User: The target is a YCII-related domain-containing protein, possibly a single domain of it, and the binder is a nanobody. Where do they meet?

Target sequence: MFVLELSYTAPLEAVDALLPDHVAWLDGLYEQGVFLASGRKEPREGGVILAVAGDRARIEEITAGDPFVRAGVCAYRVTEFVATKTAPGLERYRETLG

Starting nanobody, numbered sequentially along the chain: EVQLVESGGGLVQPGGSLRLSCAASGRTFNIIFDGWFRQAPGQEREFVALIILKDGKTDYSDSAKGRFTISRDNAKNTVYLQMNSLKPEDTGVYFCAAAVRSKDIELYWGQGTQVTVSS

The predicted pose of the binder on its target:
Amino acid sequence: MFVLELSYTAPLEAVDALLPDHVAWLDGLYEQGVFLASGRKEPREGGVILAVAGDRARIEEITAGDPFVRAGVCAYRVTEFVATKTAPGLERYRETLG
Amino acid sequence: EVQLVESGGGLVQPGGSLRLSCAASGRTFNIIFDGWFRQAPGQEREFVALIILKDGKTDYSDSAKGRFTISRDNAKNTVYLQMNSLKPEDTGVYFCAAAVRSKDIELYWGQGTQVTVSS
């Protein structure tokens, strides 16, 4: 499972101009079952995405396709973790240590 | 494709003024925003100013606020940076950039114009 932390590297005006394109990209990855949840950071300095499918190489390819990355207005930090515990109802996402 | 060409750089004394221009050519009808960035030797490229085509909103770096003004002539596809009260710290290569929506979003850069502020 992956945490995709994005940080804005351009003013919010440029980010807002691209927000519809970014949302369309997110919707595609939700439809494919790759993304589980995402949201804006507080304070508004970027966002966080929880990805539940793919390996590191695939996840990095996916982030390179983000309109924010293509326009140079954000950078990603990708953290992989083993989700050994989940909330009730999310057991299908639970992982085991190898 | 979009091509960007900067002009207007040069040597100026501290406290002086320069006006940079960036002319866009090619498939320019889908530009989302234009911006100015600068790079001093041994430094990372840093944001200076941007302007959004759709609504004309602007933003500036802290170092540019109050001294620099970005503007755009949409008929000429040209973005300008008026730089007043120049300081030695403003020395560097100034690049214009354009974010363009086509099939995908792409960022294009000019080749840069040198600005030198020196006594």
């Amino acid at each position: 499972m992956f945490v995709l932390e994005l940080s804005y590297t351009a003013p919010l005006e440029a980010v807002d101009a691209l927000l519809p394109d970014h949302v369309a990209w997110l919707d595609g990855l939700y439809e494919q079952g790759v993304f589980l949840a995402s949201g804006r950071k507080e304070p508004r300095e970027g966002g966080v995405i929880l990805a539940v499918a793919g390996d590191r190489a695939r996840i990095e390819e996916i982030t390179a396709g983000d309109p924010f990355v293509r326009a140079g207005v954000c950078a990603y930090r990708v953290t992989e973790f083993v989700a050994t515990k989940t909330a009730p109802g999310l057991e299908r996402y639970r992982e085991t240590l190898g | 494709e979009v091509q960007l060409v900067e002009s207007g750089g040069g040597l100026v004394q501290p406290g002086g003024s320069l006006r940079l221009s960036c002319a866009a050519s090619g498939r320019t009808f889908n530009i989302i925003f234009d911006g100015w960035f600068r790079q001093a030797p041994g430094q990372e490229r840093e944001f200076v100013a941007l302007i959004i085509l759709k609504d004309g909103k602007t933003d500036y770096s802290d170092s540019a606020k109050g001294r620099f003004t970005i503007s755009r002539d949409n008929a000429k596809n040209t973005v300008y940076l008026q730089m007043n009260s120049l300081k030695p710290e403003d020395t560097g290569v100034y690049f214009c950039a354009a974010a363009v929506r086509s099939k995908d979003i792409e960022l294009y850069w000019g080749q840069g114009t040198q600005v030198t502020v020196s006594s």

Expert: The site includes target residues E13, A14, A17, L18, D21, P67, R70 and A71 in helices, and P11, G72 and V73 in loops. The nanobody reaches it with all three CDR loops and with framework residue F47. The structures and effects described here are computed, so real binding may differ.

User: What does the nanobody mutation E106P do?

Expert: Predicted binding is reduced. In CDR3, E106 forms a salt bridge with the target's R70, and the variant has no reliable pose. Proline removes the charge and restricts the backbone, and either could be responsible.

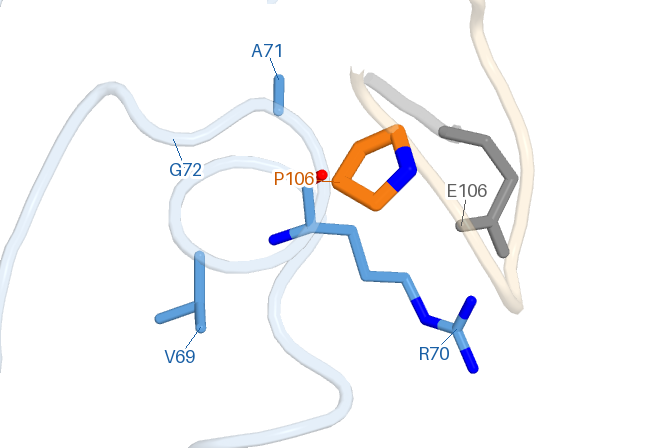
E106P overlaid on the earlier pose near target R70 and A71, with the old side chain gray, the new one orange and target residues blue. The close-ups each come from a single predicted structure, whose polar contacts are dashed; the discussion ignores those that don't recur across predictions.

User: What about F33T/L107S?

Expert: The modelled interface deteriorates. F33 in CDR1 rests against target A14 and V73, while L107 in CDR3 touches target A71. Smaller, polar side chains probably cover these nonpolar spots less well, but the variant's placement is uncertain and neither mutation can be singled out.

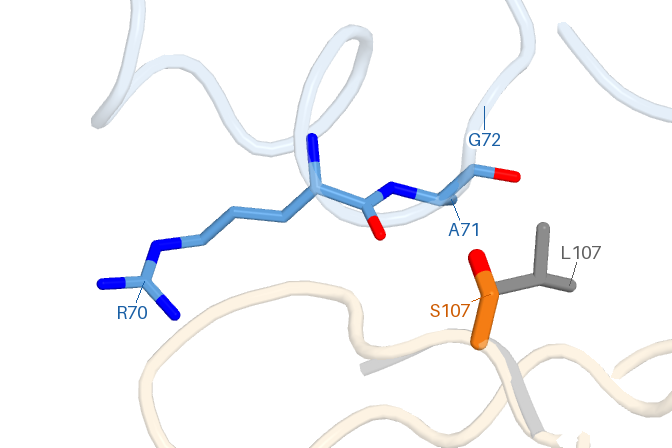
L107S overlaid on the earlier pose, beside target R70, A71 and G72.

User: How does I105W/L107S fare?

Expert: This pair is computed to be unfavorable, and no dependable pose emerges. I105 in CDR3 sits among target L18, D21, P67, R70 and A71, where tryptophan may be too bulky. Serine also takes away the leucine that meets A71, so the cause is ambiguous.

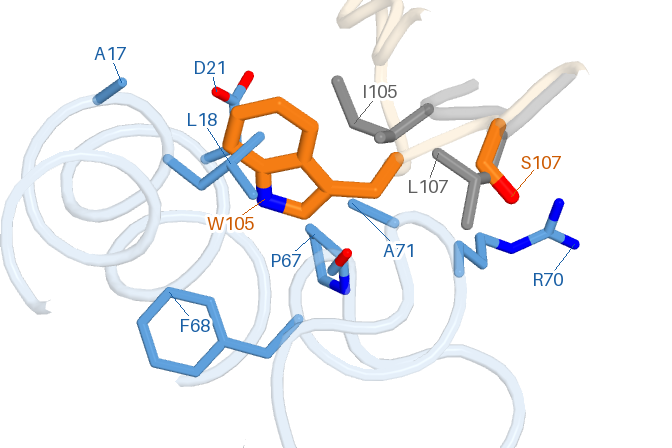
I105W/L107S overlaid on the earlier pose, with target L18, D21, P67, R70 and A71.

User: And F33Y/L50W?

Expert: Predicted binding falls. L50 in CDR2 lies against target P11 and A14, and F33 also touches A14. Enlarging both could crowd that surface, although without a trustworthy pose this is only an inference.

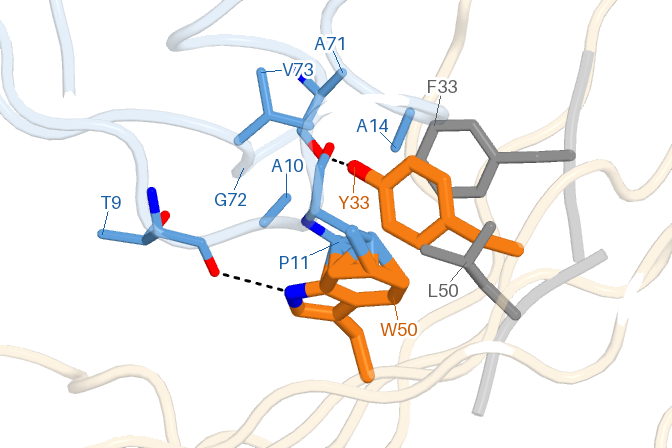
F33Y/L50W near target P11, A14 and V73.

User: What happens with L50F alone?

Expert: It too is computed to be unfavorable, with no convincing placement. Phenylalanine is hydrophobic like leucine, so the space beside target P11 and A14 may simply not suit a broad, rigid ring.

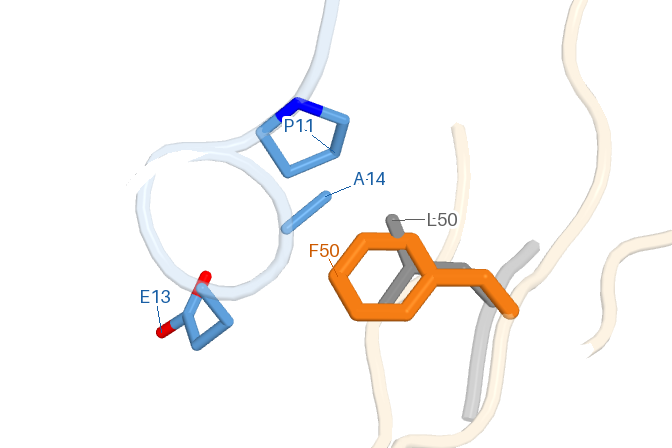
L50F beside target P11, E13 and A14.

User: What does I105V do?

Expert: Predicted binding is improved, making this the best design so far. Valine keeps the contacts with target L18, D21, P67 and A71 but no longer packs against R70, and the nanobody's I32 in CDR1 now reaches L18. Being a methyl group shorter may let the loops settle more closely onto the target.

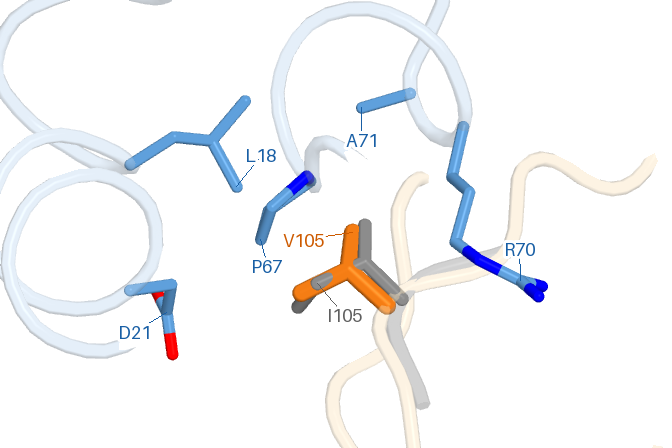
I105V among target L18, D21, P67, R70 and A71.

User: On that design, what is the effect of F33I?

Expert: The modelled interface deteriorates sharply, and the nanobody cannot be placed with confidence. Isoleucine is still nonpolar, which suggests that the contact with target A14 and V73 depends on phenylalanine's size or flat shape.

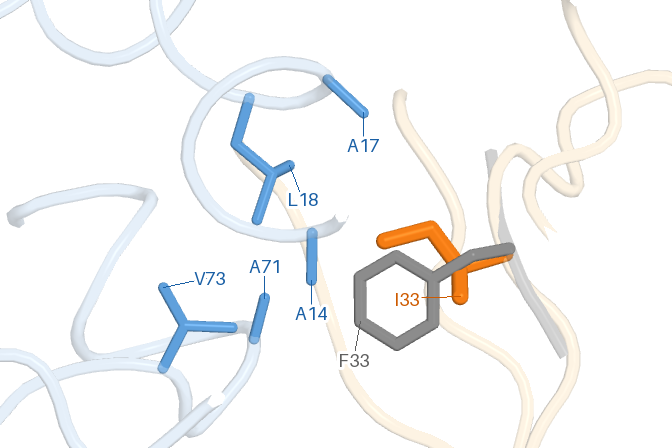
F33I overlaid on the earlier pose, near target A14, L18 and V73.

User: How about F33L/V105I/L107S?

Expert: Predicted binding is greatly reduced, again without a reliable pose. The variant removes the ring at 33, undoes the valine at 105 and replaces L107, which in the best design so far touches target A71 and shares a backbone hydrogen bond with R70. Any of these could contribute.

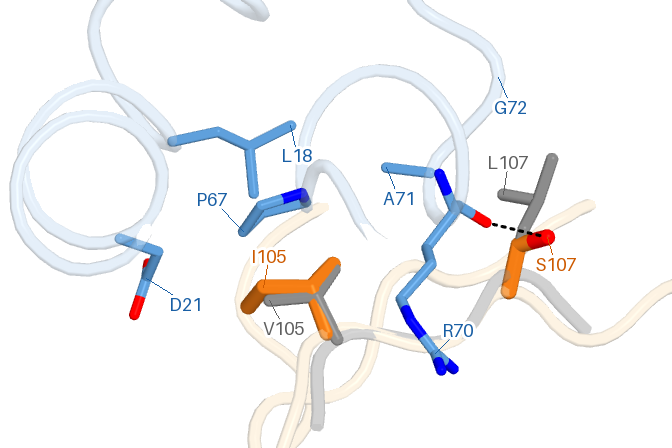
V105I/L107S with target L18, D21, P67, R70 and A71.

User: What comes of D59P/E106D?

Expert: The modelled interface improves greatly, and this becomes the best design so far. In CDR2, D59 sits close to the target's E13, another negative charge. Proline keeps the packing on P11 and E13 without that likely repulsion. The shorter D106 retains the salt bridge to target R70, and the nanobody's D104 forms one as well. I52 in CDR2 also shifts from target A17 to A14. Either mutation, or both, could account for the gain.

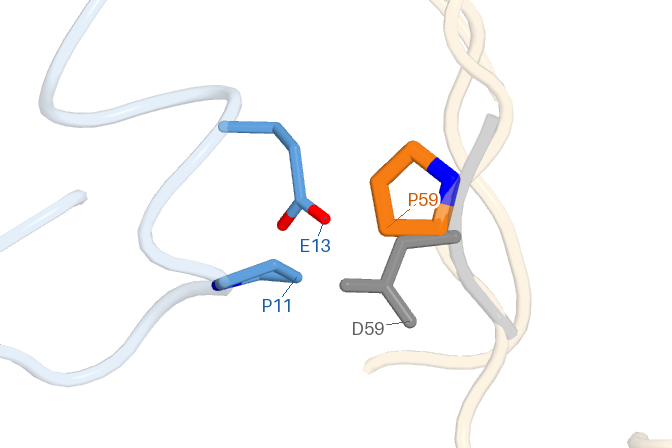
D59P beside target P11 and E13.

User: And A99V/D104R/L107R?

Expert: Predicted binding is improved, so all three CDR3 mutations carry forward in the best design so far. A99 only grazes target A71, whereas valine packs against it. R107 still touches A71 but lacks the backbone hydrogen bond to R70. R104 stays against R70, trading a salt bridge for a like charge, and F33 loses target V73. Fuller packing at A71 might outweigh these losses, but the contacts do not clearly explain the result.

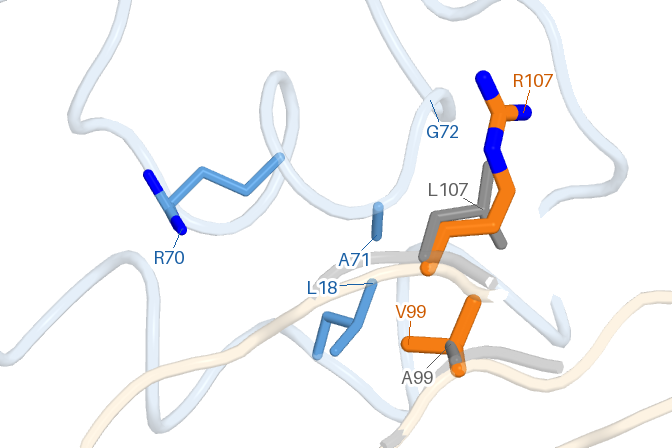
L107R and A99V near target L18, R70, A71 and G72.

User: What does I52E/V99L/R101K do?

Expert: It is computed to be strongly unfavorable, and its pose is uncertain. I52 lies on target E13 and A14, so glutamate would bring one acid next to another. Leucine may overfill the space at A71, and lysine may not reproduce the salt bridge from R101 in CDR3 to target D21. These possibilities cannot be separated.

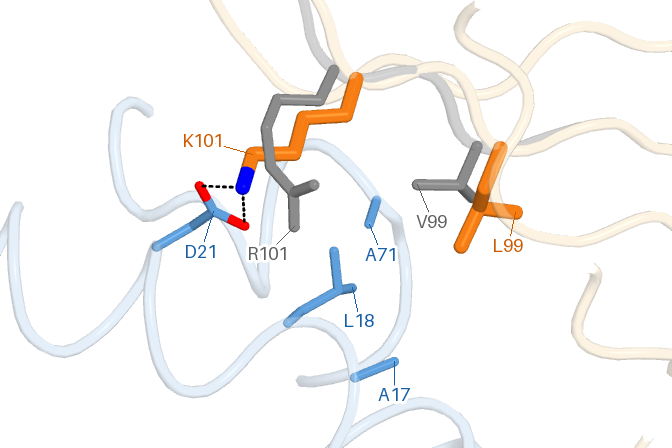
R101K and V99L near target A17, L18, D21 and A71.

User: How does F33Y/P59G turn out?

Expert: Predicted binding drops steeply. Tyrosine touches target A14 and L18, just as F33 now does, but glycine loses E13 and only brushes P11. I52 also loses A14, though R107 gains a hydrogen bond to the backbone of A71. Lost packing and a looser CDR2 are plausible causes, and the tyrosine's hydroxyl may carry a cost too.

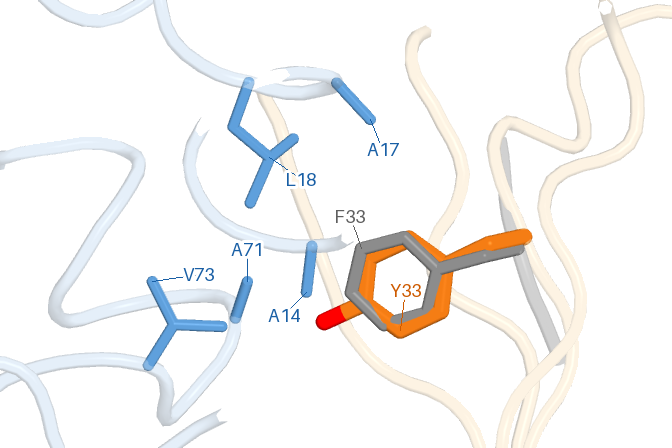
F33Y near target A14, A17, L18 and V73.

User: What about R104E?

Expert: Predicted binding is essentially unchanged, and the best design so far keeps arginine. Glutamate still lies against target R70 and turns the like-charge pairing into a salt bridge. Perhaps surrounding water weakens the charge interaction, so a better-looking contact brings little.

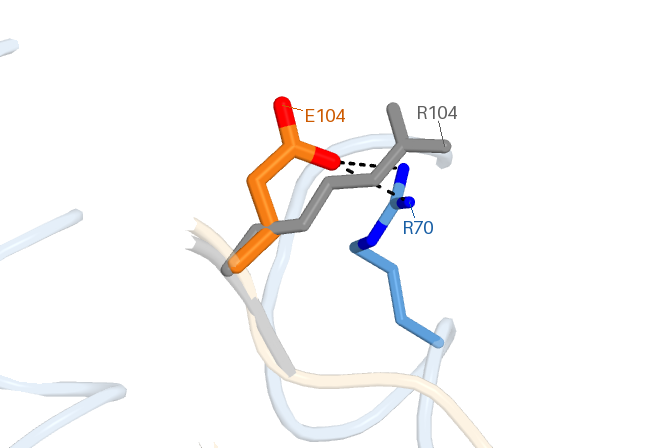
R104E beside target R70.

User: And R104Q?

Expert: The modelled interface is about as good as before, so R104 stays. Glutamine packs against target R70 and hydrogen-bonds to it. With positive, negative and neutral side chains faring alike, charge seems to matter little here.

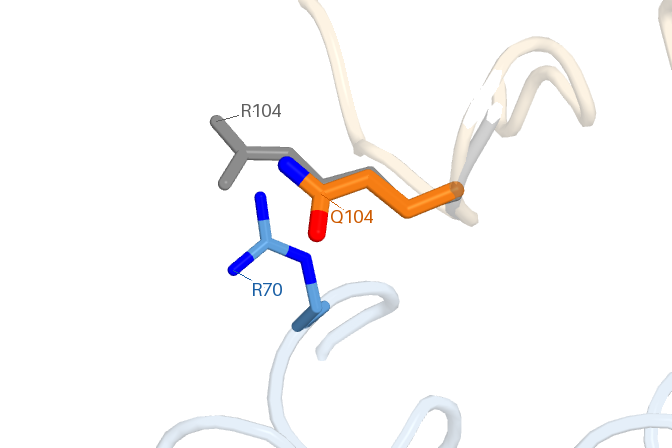
R104Q beside target R70.

User: What is the effect of P59D/D106E/R107L?

Expert: Restoring these starting residues is computed to be very unfavorable. E106 keeps the salt bridge to target R70 and L107 still touches A71, but D59 puts a negative charge back beside E13. In CDR2, I52 loses target A14 and K57 loses its contact with E13. That points toward position 59, though the mutations are not tested separately.

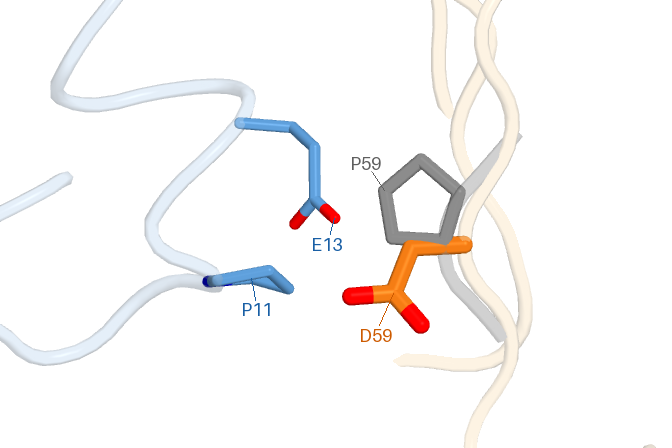
P59D beside target P11 and E13.

User: How does I52F fare?

Expert: Predicted binding is much reduced. Phenylalanine keeps target E13 and A14 and adds A17, while R101 gains a hydrogen bond to the backbone of A17. However, the nanobody's I32 loses A17 and K57 loses E13. The ring may gain its contact by displacing its neighbors.

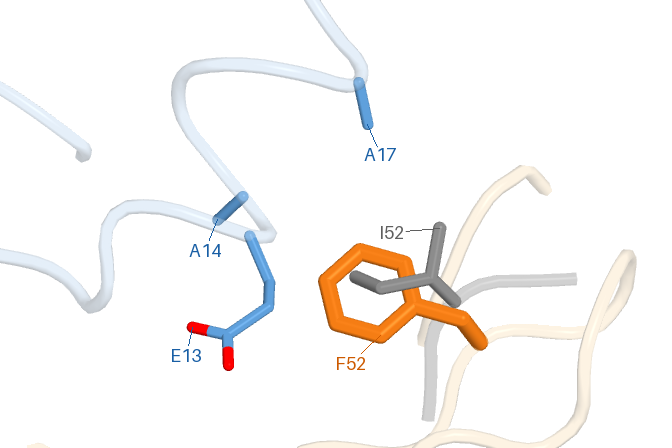
I52F with target E13, A14 and A17.

User: What does F33N do?

Expert: The modelled interface deteriorates markedly, leaving no credible pose. A small polar amide is probably a poor substitute for the ring that covers target A14 and L18.

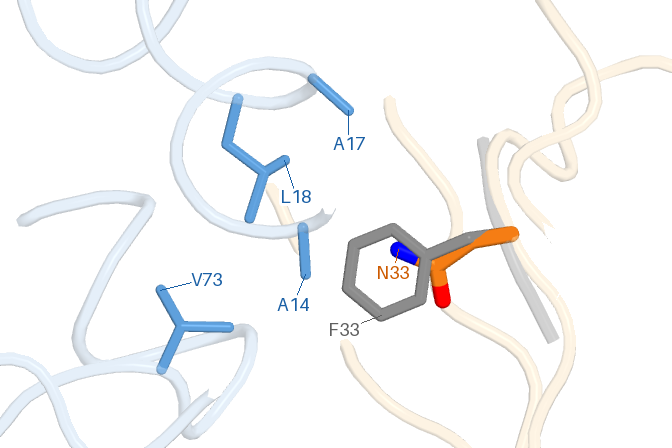
F33N overlaid on the earlier pose, near target A14, A17, L18 and V73.

User: Which design is best overall?

Expert: The one carrying D59P/A99V/D104R/I105V/E106D/L107R. Its predicted binding is greatly improved over the start, and its interface is modelled with confidence.

Final sequence: EVQLVESGGGLVQPGGSLRLSCAASGRTFNIIFDGWFRQAPGQEREFVALIILKDGKTPYSDSAKGRFTISRDNAKNTVYLQMNSLKPEDTGVYFCAAVVRSKRVDRYWGQGTQVTVSS

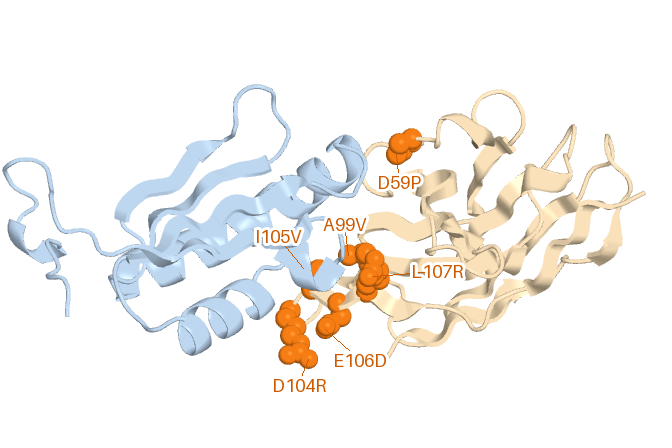
The final complex, with the target pale blue, the nanobody pale orange and side chains that differ from the start as orange spheres.

User: So what does this target want from a binder?

Expert: The predictions favor closely fitted nonpolar side chains with charged partners alongside. Phenylalanine at nanobody position 33 covers target A14 and L18, with I32 next to it on A17 and L18. Every variant replacing F33 fares worse, including the single changes to isoleucine and asparagine. Around target P11, E13 and A14, the favored design has F47, L50, I52, K57 and an uncharged proline at 59.

In CDR3, the predictions favor a compact valine at 105 against target L18, D21 and P67, and an acid at 106 to pair with R70. R101 pairs with D21, and V99 and R107 meet A71, though none of these three is tested alone. Position 104 accepts arginine, glutamate or glutamine.

They argue against aromatic rings at 50 or 52 and proline at 106. Less certainly, since these come in combinations, they also disfavor acids near target E13, tryptophan at 105, glycine at 59 and serine at 107.